Antibody substitutions against an archaeal HEPN domain-containing protein

The target is a HEPN domain-containing protein from Archaea: MVRRGAEAWLRQAERDLRKAINDLQTQDWDSAAFWSQQSAGKALKALLMNSGIVYRGHELLEIAHVIRSEVGIDTSVIDKDLRELTIHYTVARYPDAANALPYELYDEEKARDLVERAKKVVEWVKQNLH

The starting antibody Fv, with heavy chain (HC) and light chain (LC) each numbered sequentially: VH: QVQLVQSGAEVKKPGASVKVSCKASGYTFTGYRIHWVRQAPGQGLEWMGRIFPIFGTTKYAPRLQDRVTMTRDTSTSTVYMELSSLRSEDTAVYYCARELDQSLYYWGQGTTVTVSS VL: DVVMTQSPLSLPVTLGQPASISCKSSQSLDNELGNGYLNWFQQRPGQSPRRLIYEVSNRDSGVPDRFSGSGSGTDFTLKISRVEAEDVGVYYCMQTVQLPFTFGQGTRLEIK

Co-folded model of the target and the binder:
Amino acid sequence: MVRRGAEAWLRQAERDLRKAINDLQTQDWDSAAFWSQQSAGKALKALLMNSGIVYRGHELLEIAHVIRSEVGIDTSVIDKDLRELTIHYTVARYPDAANALPYELYDEEKARDLVERAKKVVEWVKQNLH
Amino acid sequence: QVQLVQSGAEVKKPGASVKVSCKASGYTFTGYRIHWVRQAPGQGLEWMGRIFPIFGTTKYAPRLQDRVTMTRDTSTSTVYMELSSLRSEDTAVYYCARELDQSLYYWGQGTTVTVSS
Amino acid sequence: DVVMTQSPLSLPVTLGQPASISCKSSQSLDNELGNGYLNWFQQRPGQSPRRLIYEVSNRDSGVPDRFSGSGSGTDFTLKISRVEAEDVGVYYCMQTVQLPFTFGQGTRLEIK
Repeated sequence: MVRRGAEAWLRQAERDLRKAINDLQTQDWDSAAFWSQQSAGKALKALLMNSGIVYRGHELLEIAHVIRSEVGIDTSVIDKDLRELTIHYTVARYPDAANALPYELYDEEKARDLVERAKKVVEWVKQNLH
Repeated sequence: QVQLVQSGAEVKKPGASVKVSCKASGYTFTGYRIHWVRQAPGQGLEWMGRIFPIFGTTKYAPRLQDRVTMTRDTSTSTVYMELSSLRSEDTAVYYCARELDQSLYYWGQGTTVTVSS
Repeated sequence: DVVMTQSPLSLPVTLGQPASISCKSSQSLDNELGNGYLNWFQQRPGQSPRRLIYEVSNRDSGVPDRFSGSGSGTDFTLKISRVEAEDVGVYYCMQTVQLPFTFGQGTRLEIK
């Protein structure tokens, strides 16, 4: 049975994933990357919450470490996806970018890749909530 | 309570520029896009563009993209819309709106810009 | 650009009677997620627009249940089951599926 707090986190992760997918359609590559990372992070927090663990950080690889050490679930299937998402979260926090320079942050190929990785993370979490 | 408070009315001459501000409160400013929509007297609504405050990145309506600039100041939770080379047909009420549900749920009170010789 | 066409542009209605506003898009508003991002707004005289409905049929909190949205693809409808005096204003549909986002021309609802 999935706990209510975990269900709430998972719904938020799915909402963020929808934002990322829609951003691809509007060619907002940087936003798609941002919401992909947000979705993955919230999905991982749902798994922690389902085991009664409250985690305050936002760093994907740290959350995965806590999942392995405190919940005892192997995350190896998604570790590469989390590394790619983490790197692009850092780059996506570029302040004061001019509107003429969205290309400097992300392109279509990278944004689509990150959305697919976020889909994989969300699905992996759903499979592990049972 | 999400709130968007815009700067006051402006009167401008053709060829000038105008910069309208929209101060946000009641939520995490950097996490939501802010859009600008305008409405000429007796006319419908026209989407002008949007800014994502965390990156400062923008998308503009093609009809306006060579004259509009949107910026933000994260320290004051404020976005700005600047429209240059003003014409009489730019006379309108200018609204900022915060995105929710892939839509525009929270609206500012509007700023009247009048362009006349 | 996606052209949004509303009809009628002027809608006089007898108080207590139903009203229906059509919004047609020049392209399908369906997306990868299956639902179109078609939105409805009300603008009362002298006020900012107010969102009534998002994602075709989701009514916002505080919007009376006499308002309903329906449709898919290119054809959408806003219905008011019993028009009240407070419903006077201009109604706009808006697509938020692709840039630039676009509004219909507006439908002015009046009590006759």

All structures and outcomes here are computed predictions, not measurements.

Introduce HC Gly31Glu and what you get is essentially no shift in predicted binding. The glycine, in CDR-H1, only grazes target Trp35, whereas glutamate packs against it. Meanwhile LC Glu32 loses its salt bridge to target Lys119 and LC Tyr37 its hydrogen bond to target Arg18, which may offset the gain. The starting design remains the incumbent.

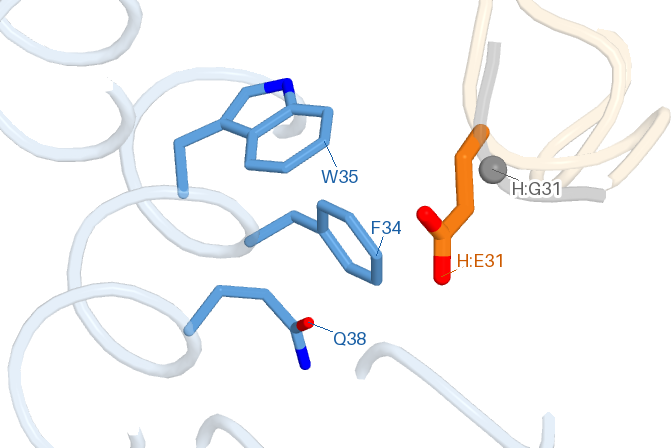
HC Gly31Glu, with the old residue in gray, the new in orange and target Phe34, Trp35 and Gln38 in blue. Dashes in these pictures mark polar contacts in a single prediction; the description keeps to bonds found in a majority of the models.

Should HC Gly31Trp be adopted, the target is expected to be held about equally tightly. The indole reaches both target Phe34 and Trp35, but HC Phe52 gives up Trp35, and LC Glu32 lets go of target Ile21 and Lys119. Contacts seem to be traded rather than added, and the incumbent stays.

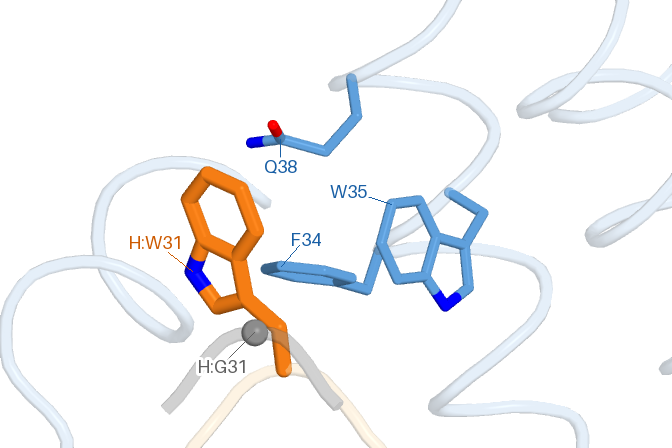
HC Gly31Trp beside target Phe34, Trp35 and Gln38.

For HC Gly31Leu, HC Ile54Phe and LC Val97Phe together, predicted affinity is improved. HC Leu31 packs against target Phe34 and Trp35, while HC Phe54 in CDR-H2 keeps the isoleucine's contact with Phe34. In CDR-L3, where valine only brushed target Gln25 and Thr26, LC Phe97 lies against Gln25 and makes a backbone hydrogen bond to it. HC Arg33 gains a salt bridge to target Asp28, although some contacts lapse, including the hydrogen bond from LC Asn31 to target Asn22. Fuller coverage of the target helices is a plausible explanation, but no single substitution can take the credit. All three carry forward in the new incumbent.

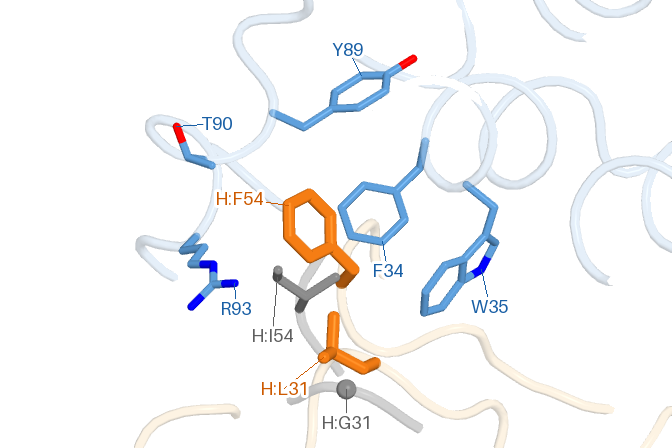
HC Ile54Phe and HC Gly31Leu with target Phe34, Trp35, Tyr89, Thr90 and Arg93.

Computationally, the mutant carrying HC Gln102Glu binds less well than the incumbent. This CDR-H3 side chain rests on target Asn22 in either form, so the contacts do not explain the loss. Since the shape is nearly unchanged, the cost may lie in partly burying a charge where a neutral amide sat. Glutamine is kept.

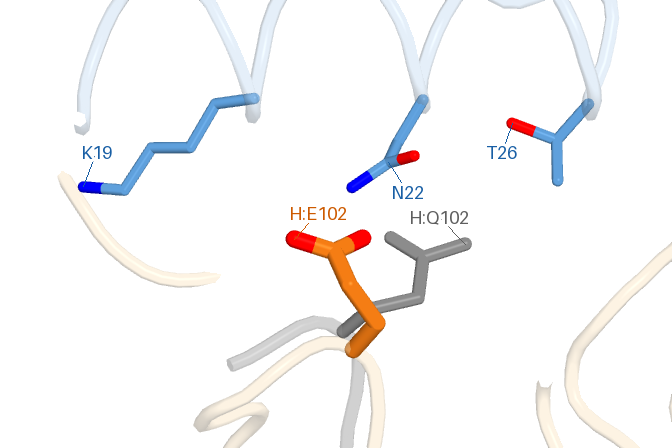
HC Gln102Glu near target Lys19, Asn22 and Thr26.

When HC Leu31Tyr, HC Phe55Tyr and HC Gly56Tyr are introduced, the modelled complex is much weaker. HC Tyr31 still covers target Phe34 and Trp35. In CDR-H2, HC Tyr55 keeps target Asp30, Phe34 and Pro102 and adds Ala92, while HC Tyr56 just reaches target Leu101. HC Arg50 loses its hydrogen bond to target Thr26, which seems too little to explain so large a drop. The loop may need its glycine, but the effects cannot be separated, and none of the three is retained.

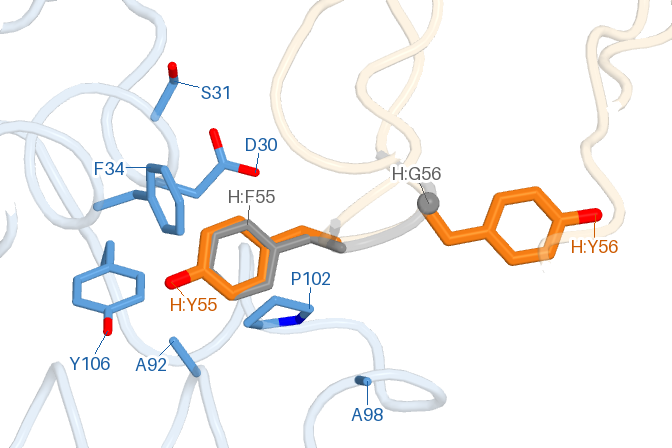
HC Phe55Tyr and HC Gly56Tyr among target residues including Asp30, Phe34, Ala92 and Pro102.

Introduce HC Phe54Lys and predicted binding stays about where it was. Lysine leans on target Phe34 as the ring did, presumably through its methylene groups, which suggests that this contact does not require an aromatic partner. The incumbent keeps its phenylalanine.

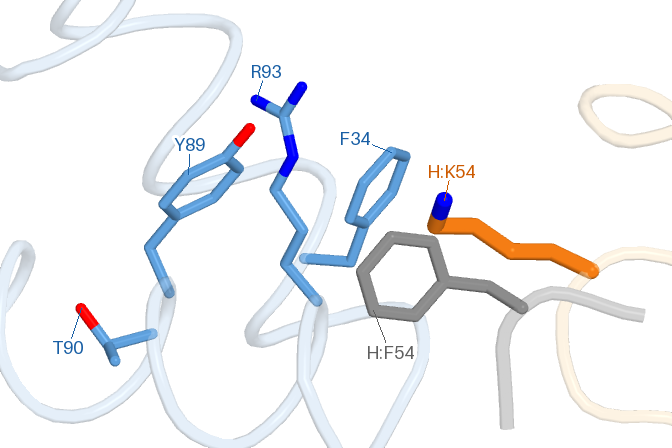
HC Phe54Lys with target Phe34, Tyr89, Thr90 and Arg93.

Should HC Arg33His be adopted, the target is predicted to be held more weakly. This CDR-H1 arginine forms salt bridges with target Asp23 and Asp28 and a hydrogen bond with Ser31, at the price of sitting near the positive target Lys19. Histidine hydrogen-bonds to that lysine but gives up the rest, probably because it is shorter and mostly uncharged. HC Phe55 also comes off target Phe34. Arginine stays.

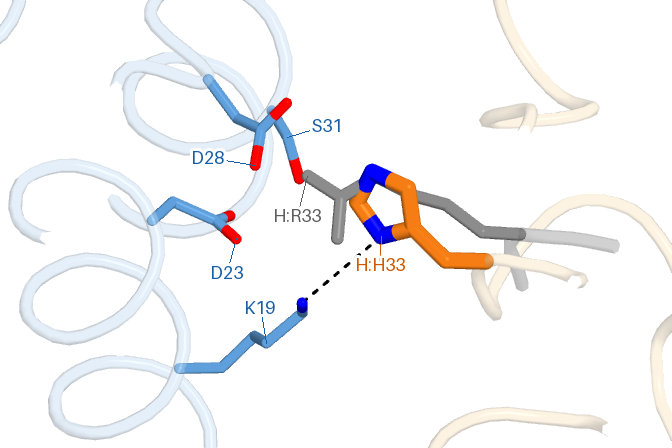
HC Arg33His with target Lys19, Asp23, Asp28 and Ser31.

For HC Lys59Asn, LC Leu33Gly and LC Phe97Ile, predicted affinity is severely compromised. In the incumbent, HC Lys59 in CDR-H2 pairs with target Asp28 and hydrogen-bonds to the Gln27 backbone, LC Leu33 in CDR-L1 rests on target Arg18, and LC Phe97 holds target Gln25. The mutant cannot be placed reliably on the target, so its contacts are unknown. Shrinking side chains at three separate contact points may simply remove too much, and the set is dropped.

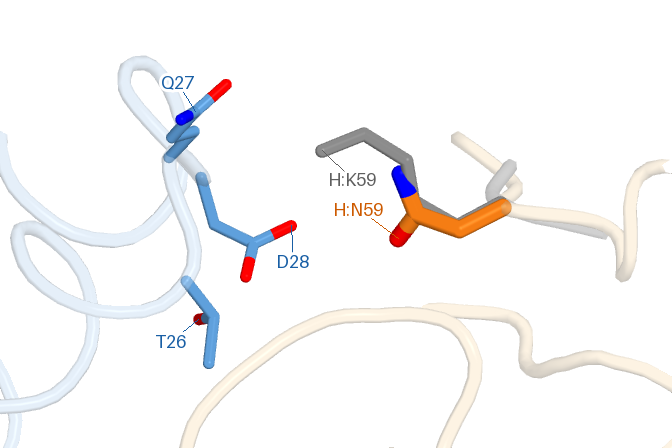
HC Lys59Asn beside target Thr26, Gln27 and Asp28.

Computationally, the HC Gln102Ser mutant compares very unfavorably with the incumbent. Serine hardly reaches target Asn22, where glutamine packed, and LC Phe97 loses its backbone hydrogen bond to target Gln25. A restored salt bridge from LC Glu32 to target Lys119 does not make up for it. Reach appears to matter here as well as charge, and glutamine is retained.

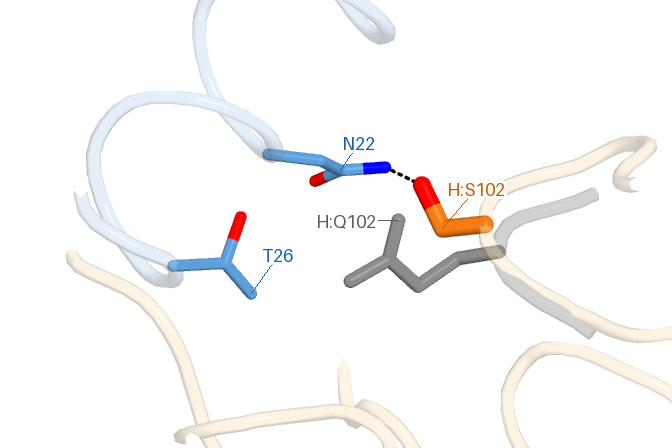
HC Gln102Ser with target Asn22 and Thr26.

When HC Gln102Thr is introduced, the predicted complex is far weaker. Threonine contacts target Lys19 instead of Asn22, and the antibody shifts on the target. HC Phe55 picks up target Tyr103, but the hydrogen bonds from LC Tyr37 to target Asn22 and from LC Phe97 to target Gln25 are gone. The glutamine, which stays, may help seat the neighboring light chain against this helix.

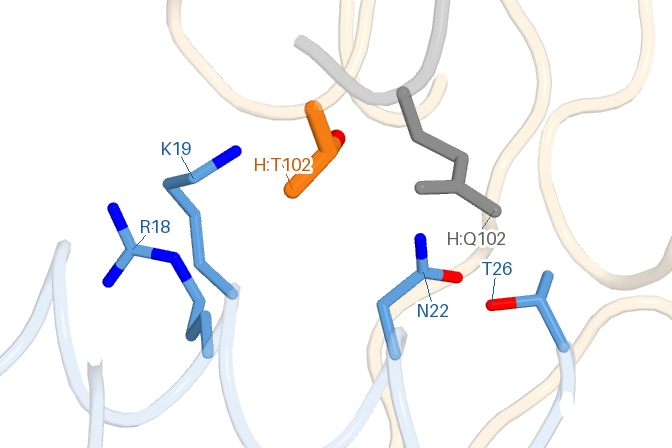
HC Gln102Thr with target Arg18, Lys19, Asn22 and Thr26.

Introduce HC Arg50Asp, HC Lys59Asn and LC Phe97Asn and what you get is a steep decline in predicted binding. No trustworthy binding geometry emerges, so only the old contacts can guide us. Both basic CDR-H2 residues formed salt bridges with target Asp28, and the mutant removes them while adding a carboxylate that could repel it. The ring that lay against target Gln25 goes too, so charge need not be the whole story. The incumbent stands.

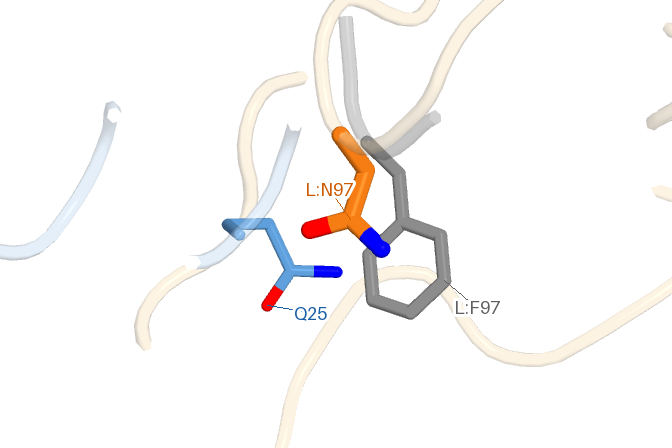
LC Phe97Asn beside target Gln25, with the mutant laid onto the incumbent's pose.

Should HC Phe54Asp, LC Tyr37Trp and LC Thr96Val be adopted, the target is expected to be held much more weakly. HC Asp54 trades packing on target Phe34 for a salt bridge to Arg93. LC Trp37 in CDR-L1 keeps the hydrogen bond to target Asn22 and the contact with Gln25 but no longer packs on Asn22, and LC Val96 in CDR-L3 loses a faint contact with target Thr26. The pose moves, and new hydrogen bonds form to target Asn22 and Gln25. Added polar contacts apparently do not compensate for disturbed packing, and the mutant is set aside.

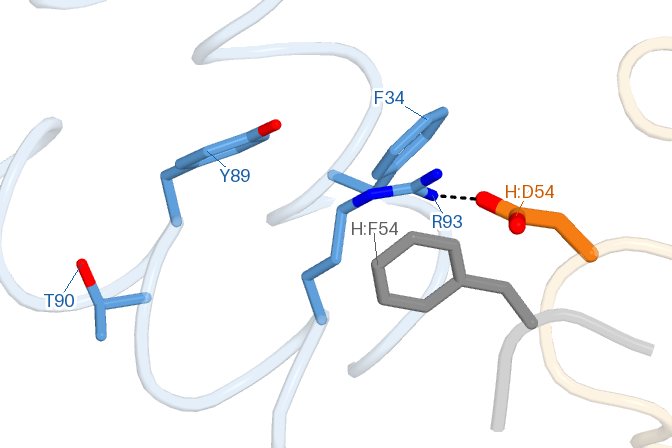
HC Phe54Asp with target Phe34, Tyr89, Thr90 and Arg93.

For LC Asn31Leu, predicted affinity is reduced. Both side chains merely brush target Asn22 from CDR-L1, so the contacts offer no clear reason. Leucine may be a poor match for this amide-rich patch of the target. Asparagine stays.

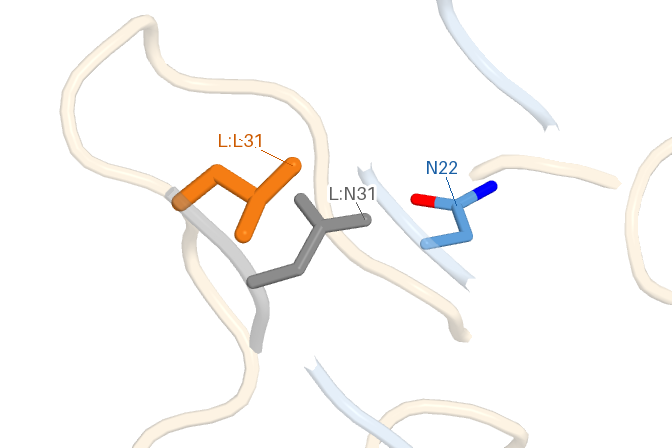
LC Asn31Leu next to target Asn22.

Computationally, the mutant carrying HC Phe52Leu binds far less well than the incumbent. This CDR-H2 ring sits against target Ser31 and Phe34, and with leucine the docking becomes too uncertain to read. Hydrophobicity alone seems insufficient, and the broad, flat face of the ring may be what counts. Phenylalanine is kept.

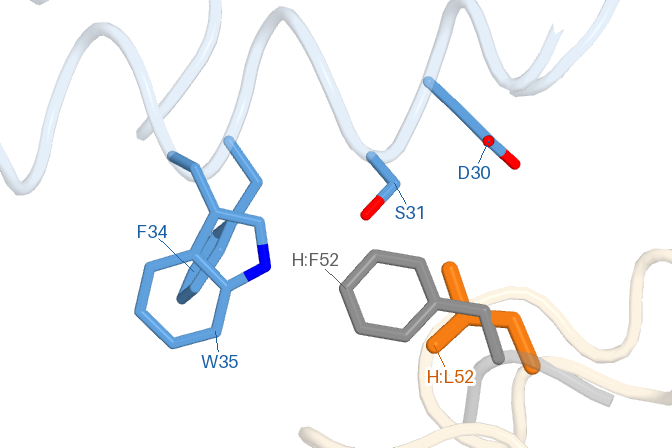
HC Phe52Leu with target Asp30, Ser31, Phe34 and Trp35.

When HC Asp101Tyr is introduced, the modelled complex is tighter. The CDR-H3 aspartate had no lasting contact with the target, whereas tyrosine packs against target Arg15, plausibly because it reaches farther and aromatic rings pair well with arginine. Elsewhere HC Phe52 regains target Trp35, HC Lys59 packs against target Asp28, and LC Asn31 hydrogen-bonds to target Gln25. This mutant becomes the incumbent.

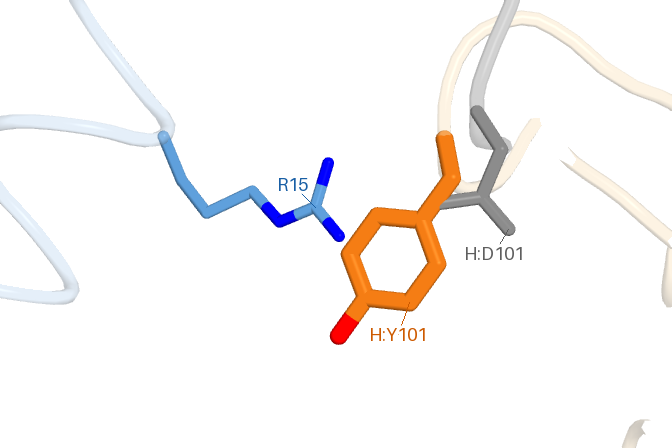
HC Asp101Tyr beside target Arg15.

The best design overall carries HC Gly31Leu, HC Ile54Phe, HC Asp101Tyr and LC Val97Phe. Its interface is confidently modelled, and it is predicted to bind far better than the start.

Its sequence is: VH: QVQLVQSGAEVKKPGASVKVSCKASGYTFTLYRIHWVRQAPGQGLEWMGRIFPFFGTTKYAPRLQDRVTMTRDTSTSTVYMELSSLRSEDTAVYYCARELYQSLYYWGQGTTVTVSS VL: DVVMTQSPLSLPVTLGQPASISCKSSQSLDNELGNGYLNWFQQRPGQSPRRLIYEVSNRDSGVPDRFSGSGSGTDFTLKISRVEAEDVGVYYCMQTFQLPFTFGQGTRLEIK

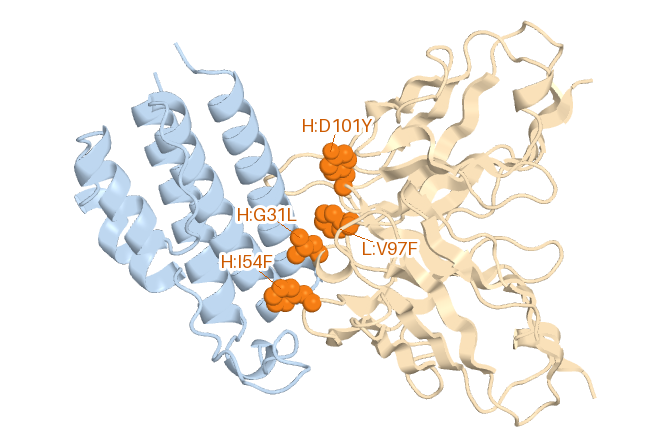
The whole final complex, with the target in pale blue, the antibody in pale orange and side chains that differ from the start as orange spheres.

The predictions favor a binder that meets target Asp23 and Asp28 with long basic side chains, namely HC Arg33 and probably HC Arg50 and Lys59, though those two are only tested in combinations. Around target Phe34 and Trp35 they favor a nonpolar cluster of HC Leu31, Phe52, Phe54 and Phe55, in which HC 52 appears to need its ring while HC 54 tolerates lysine. Along target Asn22 and Gln25 they prefer the neutral amides HC Gln102 and LC Asn31, accompanied by the aromatic LC Tyr37 and Phe97. A tyrosine at HC 101 extends the interface to target Arg15.

The predictions argue against shortening or charging HC 102, putting leucine at HC 52 or LC 31, stripping positive charge from around target Asp28, and placing tyrosines at HC 31, 55 and 56 together. They also suggest caution when a new salt bridge or hydrogen bond comes with lost packing and a shifted pose.